Designing a minibinder against a bacterial rubredoxin

This site posed a problem of mixed chemistry: a binder had to cover greasy side chains on the target's strands while accommodating the charged and polar groups around them. The target was a bacterial rubredoxin, and the binder a helical protein of 91 residues. All structures and binding outcomes described here were computed, not measured.

Target sequence: MDRYQCRCQYVYDPVKGDATQGIAPMTPFADLPDSWVCPLCGLSKNFFVKEVGKPTSEQGHPTIKVTVKCFTTLRKAETCDMGEGTEHQLFEGATIHDLVEKLDIPMEAVMIVFVNNTEVDFQTVLKNGDRVALSPKTGGM

Starting binder sequence: NHNWSRRERRHLKFHLELLLFGISEAIEAPNAKVALRAFKRIRRIVLRNIKMKRVKRYVKRQFNRVLRAIKRGDKRAVAREQRRIERFVLQ

Folding the sequences together gives this model.
Amino acid sequence: MDRYQCRCQYVYDPVKGDATQGIAPMTPFADLPDSWVCPLCGLSKNFFVKEVGKPTSEQGHPTIKVTVKCFTTLRKAETCDMGEGTEHQLFEGATIHDLVEKLDIPMEAVMIVFVNNTEVDFQTVLKNGDRVALSPKTGGM
Amino acid sequence: NHNWSRRERRHLKFHLELLLFGISEAIEAPNAKVALRAFKRIRRIVLRNIKMKRVKRYVKRQFNRVLRAIKRGDKRAVAREQRRIERFVLQ
């Protein structure tokens, strides 16, 4: 079974399927319903191309690990603290936007983002081992 | 500290936790120049956005105390300030 890559760099791995849309493991790309969309960016199957020169992995899409800290109203007990930080696994090529979405934090609640001590924007691509700090809007009550 | 109103204490906790954000960045920085740059940026953003004059003055003093410790390279003083602010924020 062949891997297919979205324009946004997401790779559909037929061995892994896509649990977010109810696609079981061992589902060829051709068998995906026409209503299926890229889980990262929402593009249809038409924007996917067959991945050439890379064999299908039984482990699925390459991943990275990042450590995240959240401050004030962004803190979540089990998923994002302000102390030691919490590790999160993301697909390779994931952005700050993808991380914030995974954390179930509204984008409008985040004002300041630091990666490795440098202020960045939501489109910043994360790398394995990155340290992320998220801070909310400071104004208003 | 004990004469803060309930509203003032709520605002203090919020903005002092943003000081903890600045401290966290400074501690994790690879060197003093990066620590200072990151902390100063956070200090500017936080202080610019505090509306309550009494709260702003107190928070500014706390930021400046930590800033001075960062400037002199006193990592133990920074850690001591971190623990002091954490106790206030988390109570």
């Amino acid at each position: 079974m062949d891997r297919y890559q979205c324009r946004c760099q997401y790779v559909y791995d037929p061995v892994k399927g896509d649990a977010t849309q109810g696609i079981a493991p061992m589902t060829p790309f051709a068998d995906l319903p026409d209503s299926w969309v890229c889980p990262l960016c929402g593009l249809s199957k038409n924007f996917f191309v067959k991945e050439v020169g890379k064999p299908t992995s039984e482990q699925g899409h390459p991943t990275i690990k990042v450590t995240v800290k959240c401050f004030t109203t962004l803190r979540k007990a089990e998923t994002c603290d302000m102390g030691e930080g919490t590790e999160h696994q993301l697909f390779e090529g994931a952005t700050i936007h993808d991380l914030v979405e995974k954390l179930d934090i509204p984008m409008e609640a985040v004002m300041i983002v630091f990666v490795n001590n440098t202020e960045v924007d939501f489109q910043t691509v994360l790398k394995n081992g990155d340290r992320v700090a998220l801070s909310p809007k400071t104004g208003g009550m | 500290n004990h004469n803060w109103s309930r509203r003032e204490r709520r605002h203090l906790k919020f903005h002092l936790e943003l000081l903890l954000f600045g401290i966290s960045e400074a501690i994790e920085a690879p060197n003093a120049k990066v620590a200072l740059r990151a902390f100063k940026r956070i200090r500017r953003i936080v202080l610019r956005n505090i509306k309550m004059k009494r709260v702003k003055r107190y928070v500014k003093r706390q930021f400046n105390r930590v800033l001075r410790a960062i400037k002199r390279g006193d990592k133990r003083a920074v850690a001591r300030e971190q623990r002091r602010i954490e106790r206030f924020v988390l109570q």

The binder's first helix lay across the target's F71, I112 and F114, with its second helix alongside. Each mutant was made from the best design so far, the incumbent, and compared with it. Every change named is in the binder.

E17R replaced a first-helix glutamate that touched the target's F71, T72, R75 and M82, hydrogen-bonded to the T72 backbone and formed a salt bridge with R75. Predicted affinity was far lower. The model could not place the binder reliably, perhaps because a positive charge now faced the target's R75.

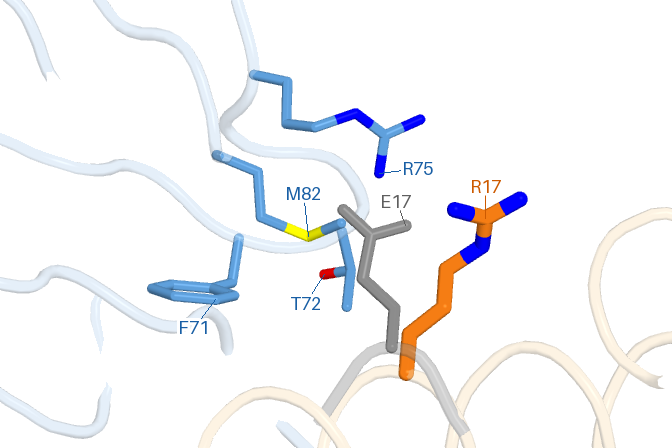
E17R beside the target's F71, T72, R75 and M82, with the old side chain gray, the new one orange and target residues blue. Here and below, any dashes link polar atoms that lie close in one sampled model; the text goes by what most predictions agree on, which may be fewer bonds.

E17L put a hydrocarbon in place of the same salt-bridging glutamate. This mutant was much less likely to bind, by the model, and again had no dependable placement. Since leucine is uncharged, losing the carboxylate's interactions seemed damaging even without repulsion.

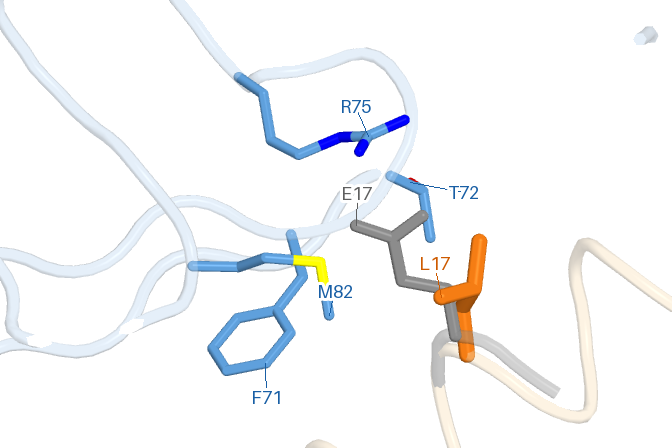
E17L with the target's F71, T72, R75 and M82.

A29G removed a methyl group from a loop residue that grazed the target's N117. It was predicted to weaken binding. Glycine still grazed N117 and a few contacts appeared elsewhere, but the binder's E25 lost its hydrogen bond to the N117 backbone. A more flexible loop may have held the neighboring helix end less firmly.

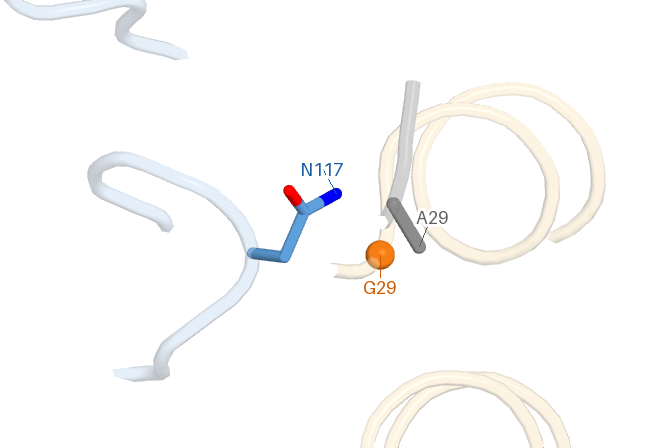
A29G with the target's N117.

R41A shortened a second-helix arginine that paired with the target's E119. The mutant ranked lower. Alanine only brushed the target's F114, and the binder's E17 and L20 also lost contacts, suggesting that the salt bridge helped seat the whole binder.

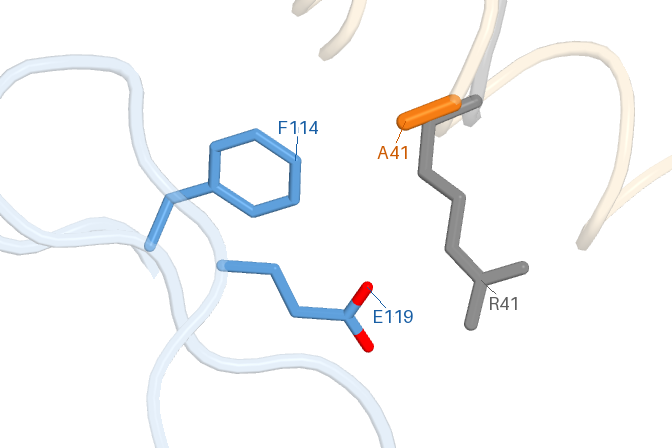
R41A with the target's F114 and E119.

F14L exchanged a first-helix ring resting on the target's T72, T73, P136 and T138. The change was predicted to be strongly deleterious. Leucine reached only the target's T72 and M141, and the binder's E17 and L20 lost contacts. It was probably too small to span these loops.

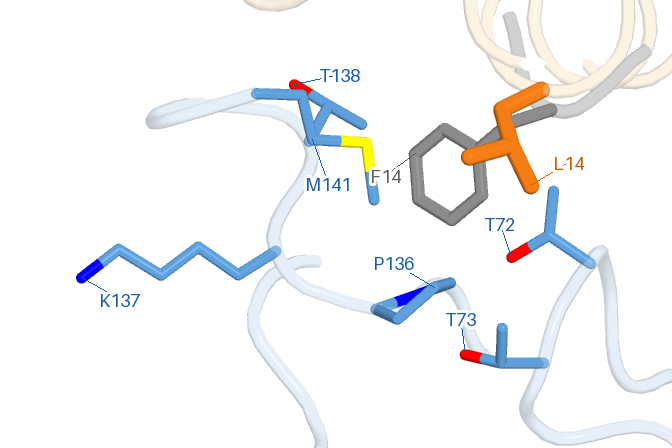
F14L with the target's T72, T73, P136, T138 and M141.

L18Y enlarged a first-helix residue that touched the target's T72. It ranked far lower. Tyrosine added contacts with the target's P136 and T138 and hydrogen bonds to the P136 and K137 backbone, but the binder's F14 lost T72 and P136. The new ring apparently crowded out a useful neighbor.

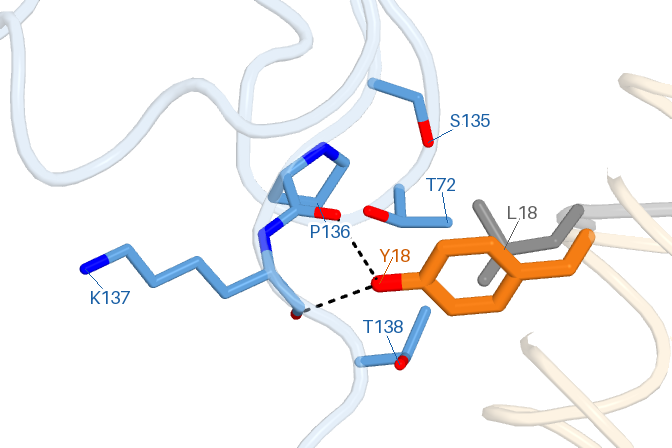
L18Y with the target's T72, P136, K137 and T138.

F21M altered the first-helix residue lying against the target's F71, I112, F114, A133 and S135. It was predicted to strengthen binding and became the incumbent. Methionine kept the same partners, so the contacts alone offered no explanation; its flexible chain may have fitted this greasy patch more comfortably.

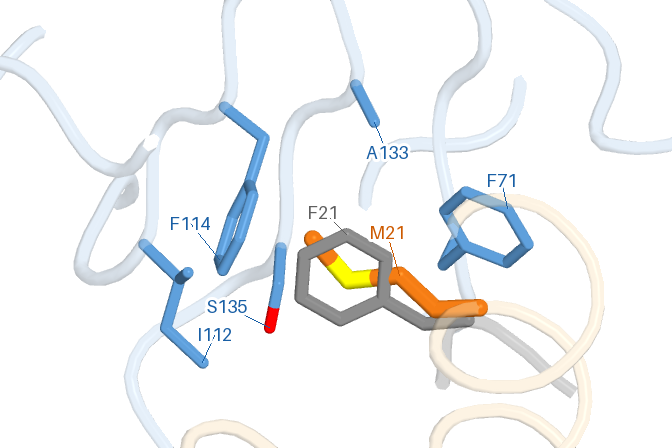
F21M with the target's F71, I112, F114, A133 and S135.

M21P and E28Y together replaced that methionine and a first-helix glutamate salt-bridged to the target's K69 and R131. Predicted affinity fell sharply. Proline retained only the target's F71, and tyrosine touched R131 with both salt bridges gone. Lost packing, a distorted helix and lost charge pairing could each have contributed.

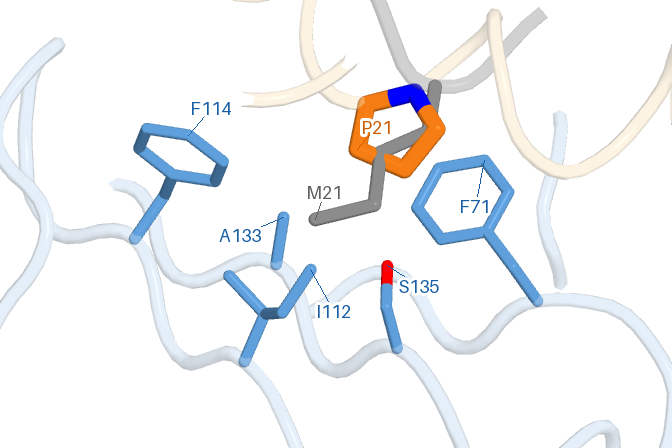
M21P with the target's F71, I112, F114, A133 and S135.

N49E added a charge to a second-helix position touching the target's T138. It was predicted to be neutral and was not kept. Glutamate still touched T138 and formed no salt bridge, so the charge seemed to add little.

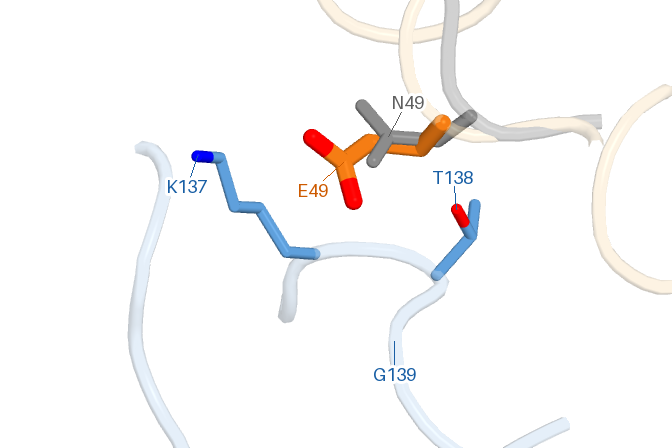
N49E with the target's K137, T138 and G139.

E86R reversed a fourth-helix charge that had no consistent contact with the target. The mutant was more likely to bind, by the model, and became the incumbent, carrying F21M with it. Arginine merely skimmed the target's M82 and G83, while the binder's L18 and N49 gained contacts with T138 and G139, respectively. The target's acidic D81 and E84 flank the skimmed residues, so electrostatics may have helped, though no salt bridge appeared.

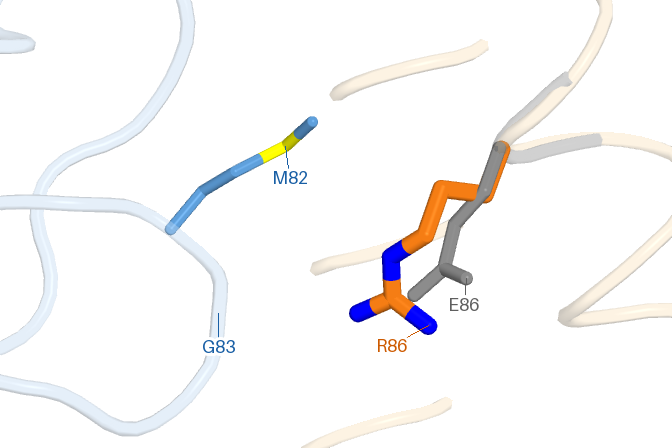
E86R with the target's M82 and G83.

V34L and I45W enlarged second-helix residues that touched the target's N117 and I112, respectively. The ranking was essentially unchanged, and the incumbent stayed. Leucine grazed the target's T118, while tryptophan spread over M111, I112 and S135 through T138. However, the binder's M21 lost I112 and its E25 lost the hydrogen bond to the N117 backbone, so gains and losses may have cancelled.

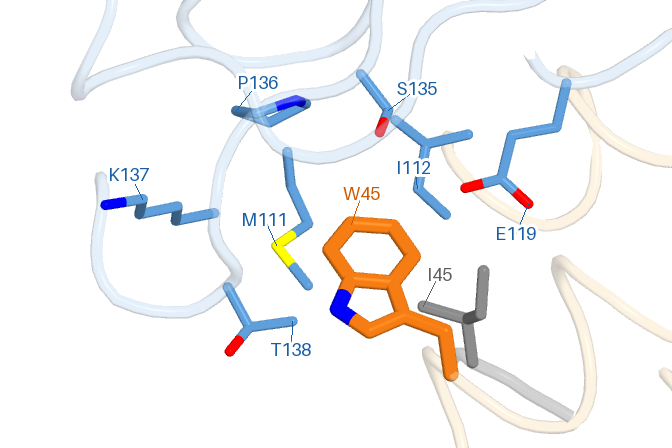
I45W with the target's M111, I112 and S135 through T138.

E17P returned to the glutamate that bonded to the target's T72 and R75. It was predicted to weaken binding greatly. The binder shifted, proline touched only T72, and the binder's F14 lost that residue. Proline probably disturbed the helix as well as removing the carboxylate.

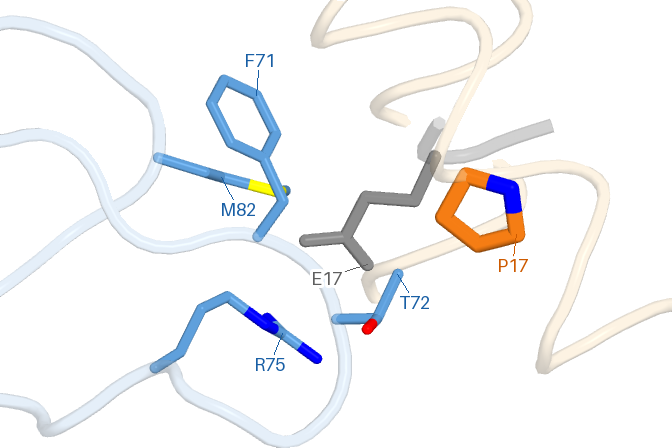
E17P with the target's F71, T72, R75 and M82.

N49E was tried on the newer incumbent, where the asparagine hydrogen-bonded to the target's T138 and touched G139. Predicted affinity stayed about the same, and the change was dropped. Glutamate touched T138 and bonded to the G139 backbone instead, apparently an even trade.

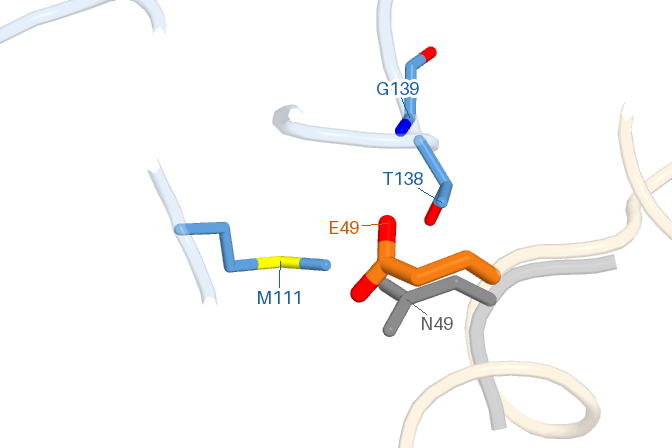
N49E with the target's M111, T138 and G139.

Q82Y changed a fourth-helix glutamine with no lasting target contact. The mutant ranked level with the incumbent, which was retained. Tyrosine also stayed clear of the target, which probably explained its lack of effect.

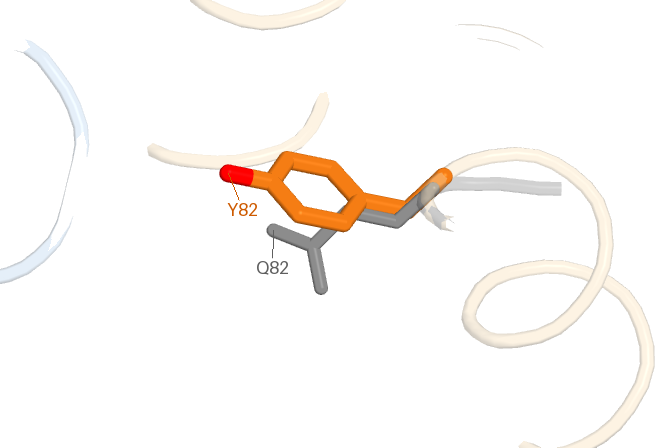
Q82Y, with no target residue close enough to be drawn.

E17V and E28W replaced the glutamates paired with the target's R75 and with its K69 and R131. The pair was predicted to be severely deleterious. Valine touched the target's F71 and T72, and tryptophan lay against K69, R131 and V132, with a backbone hydrogen bond to R131. This evidently did not make up for the missing salt bridges, although the two changes could not be weighed separately.

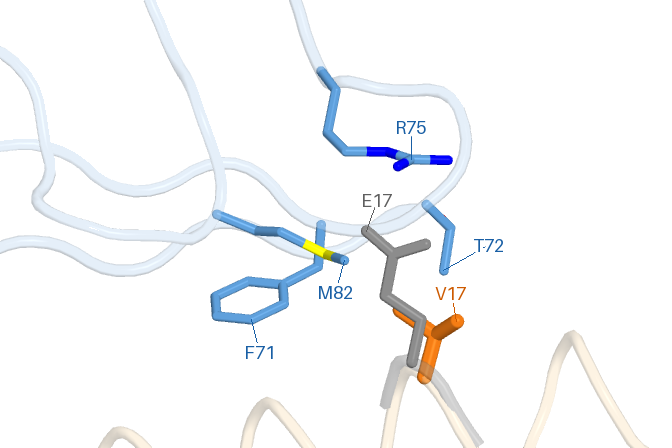
E17V with the target's F71, T72, R75 and M82.

W4F swapped rings in a binder loop that made no persistent contact with the target. Its predicted effect was negligible, and it was not adopted. Phenylalanine likewise remained outside the interface, the likely reason.

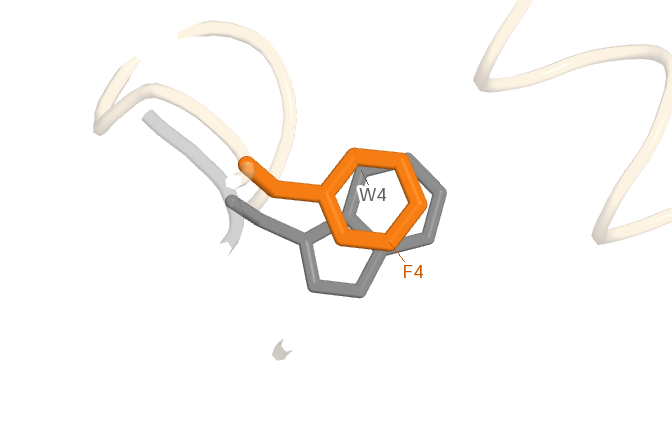
W4F, with no target residue close enough to be drawn.

E28I replaced only the glutamate that bridged to the target's K69 and R131. Predicted affinity was lower. Isoleucine still touched R131 but could pair with neither charge, and the binder's N49 lost its hydrogen bond to the target's T138. The acid therefore appeared useful in its own right.

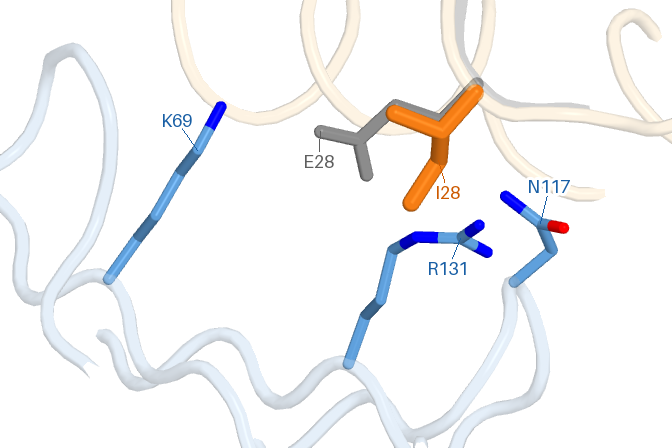
E28I with the target's K69, N117 and R131.

H15F and N49E combined changes to a first-helix histidine touching the target's M141 and the asparagine bonded to its T138. The mutant ranked higher and became the incumbent. Phenylalanine touched both T138 and M141, glutamate touched the target's M111 and hydrogen-bonded to T138, and the binder's I45 also reached M111. Because N49E alone had been predicted to be neutral, the greasier ring plausibly helped, but H15F was never tested alone and may have needed its partner.

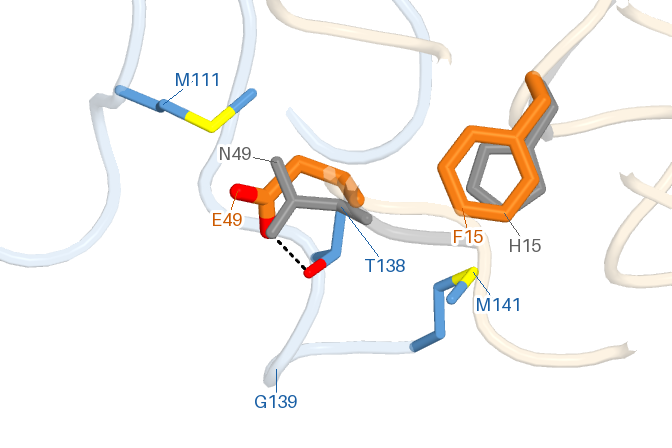
H15F and N49E with the target's M111, T138, G139 and M141.

That mutant, carrying H15F, F21M, N49E and E86R, was the best overall. It ranked far above the starting design, and the model was confident of its interface.

Final binder sequence: NHNWSRRERRHLKFFLELLLMGISEAIEAPNAKVALRAFKRIRRIVLREIKMKRVKRYVKRQFNRVLRAIKRGDKRAVAREQRRIRRFVLQ

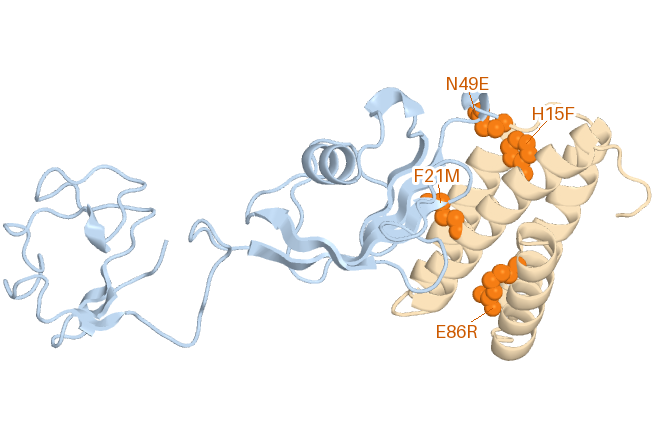
The final complex, with the target pale blue, the binder pale orange and side chains that differ from the start as orange spheres.

For this target, the predictions favored a hydrophobic center held between complementary charges. Binder position 21 did best with methionine on the target's F71, I112 and F114. Position 14 preferred phenylalanine to leucine across the target's T72, P136 and T138, with a modest leucine beside it at 18. Around these, the model favored glutamate at 17 for the target's R75 and T72 backbone, glutamate at 28 for its K69 and R131, and arginine at 41 for its E119. Arginine at the peripheral position 86 was also predicted to be beneficial, as was phenylalanine at 15 together with glutamate at 49, near the target's T138.

The predictions argued against removing those salt bridges, above all at binder position 17, and against proline within the first helix, glycine at 29 or tyrosine at 18. Bulk that won new contacts while displacing existing ones brought no predicted gain, nor did the aromatic substitutions that never reached the target.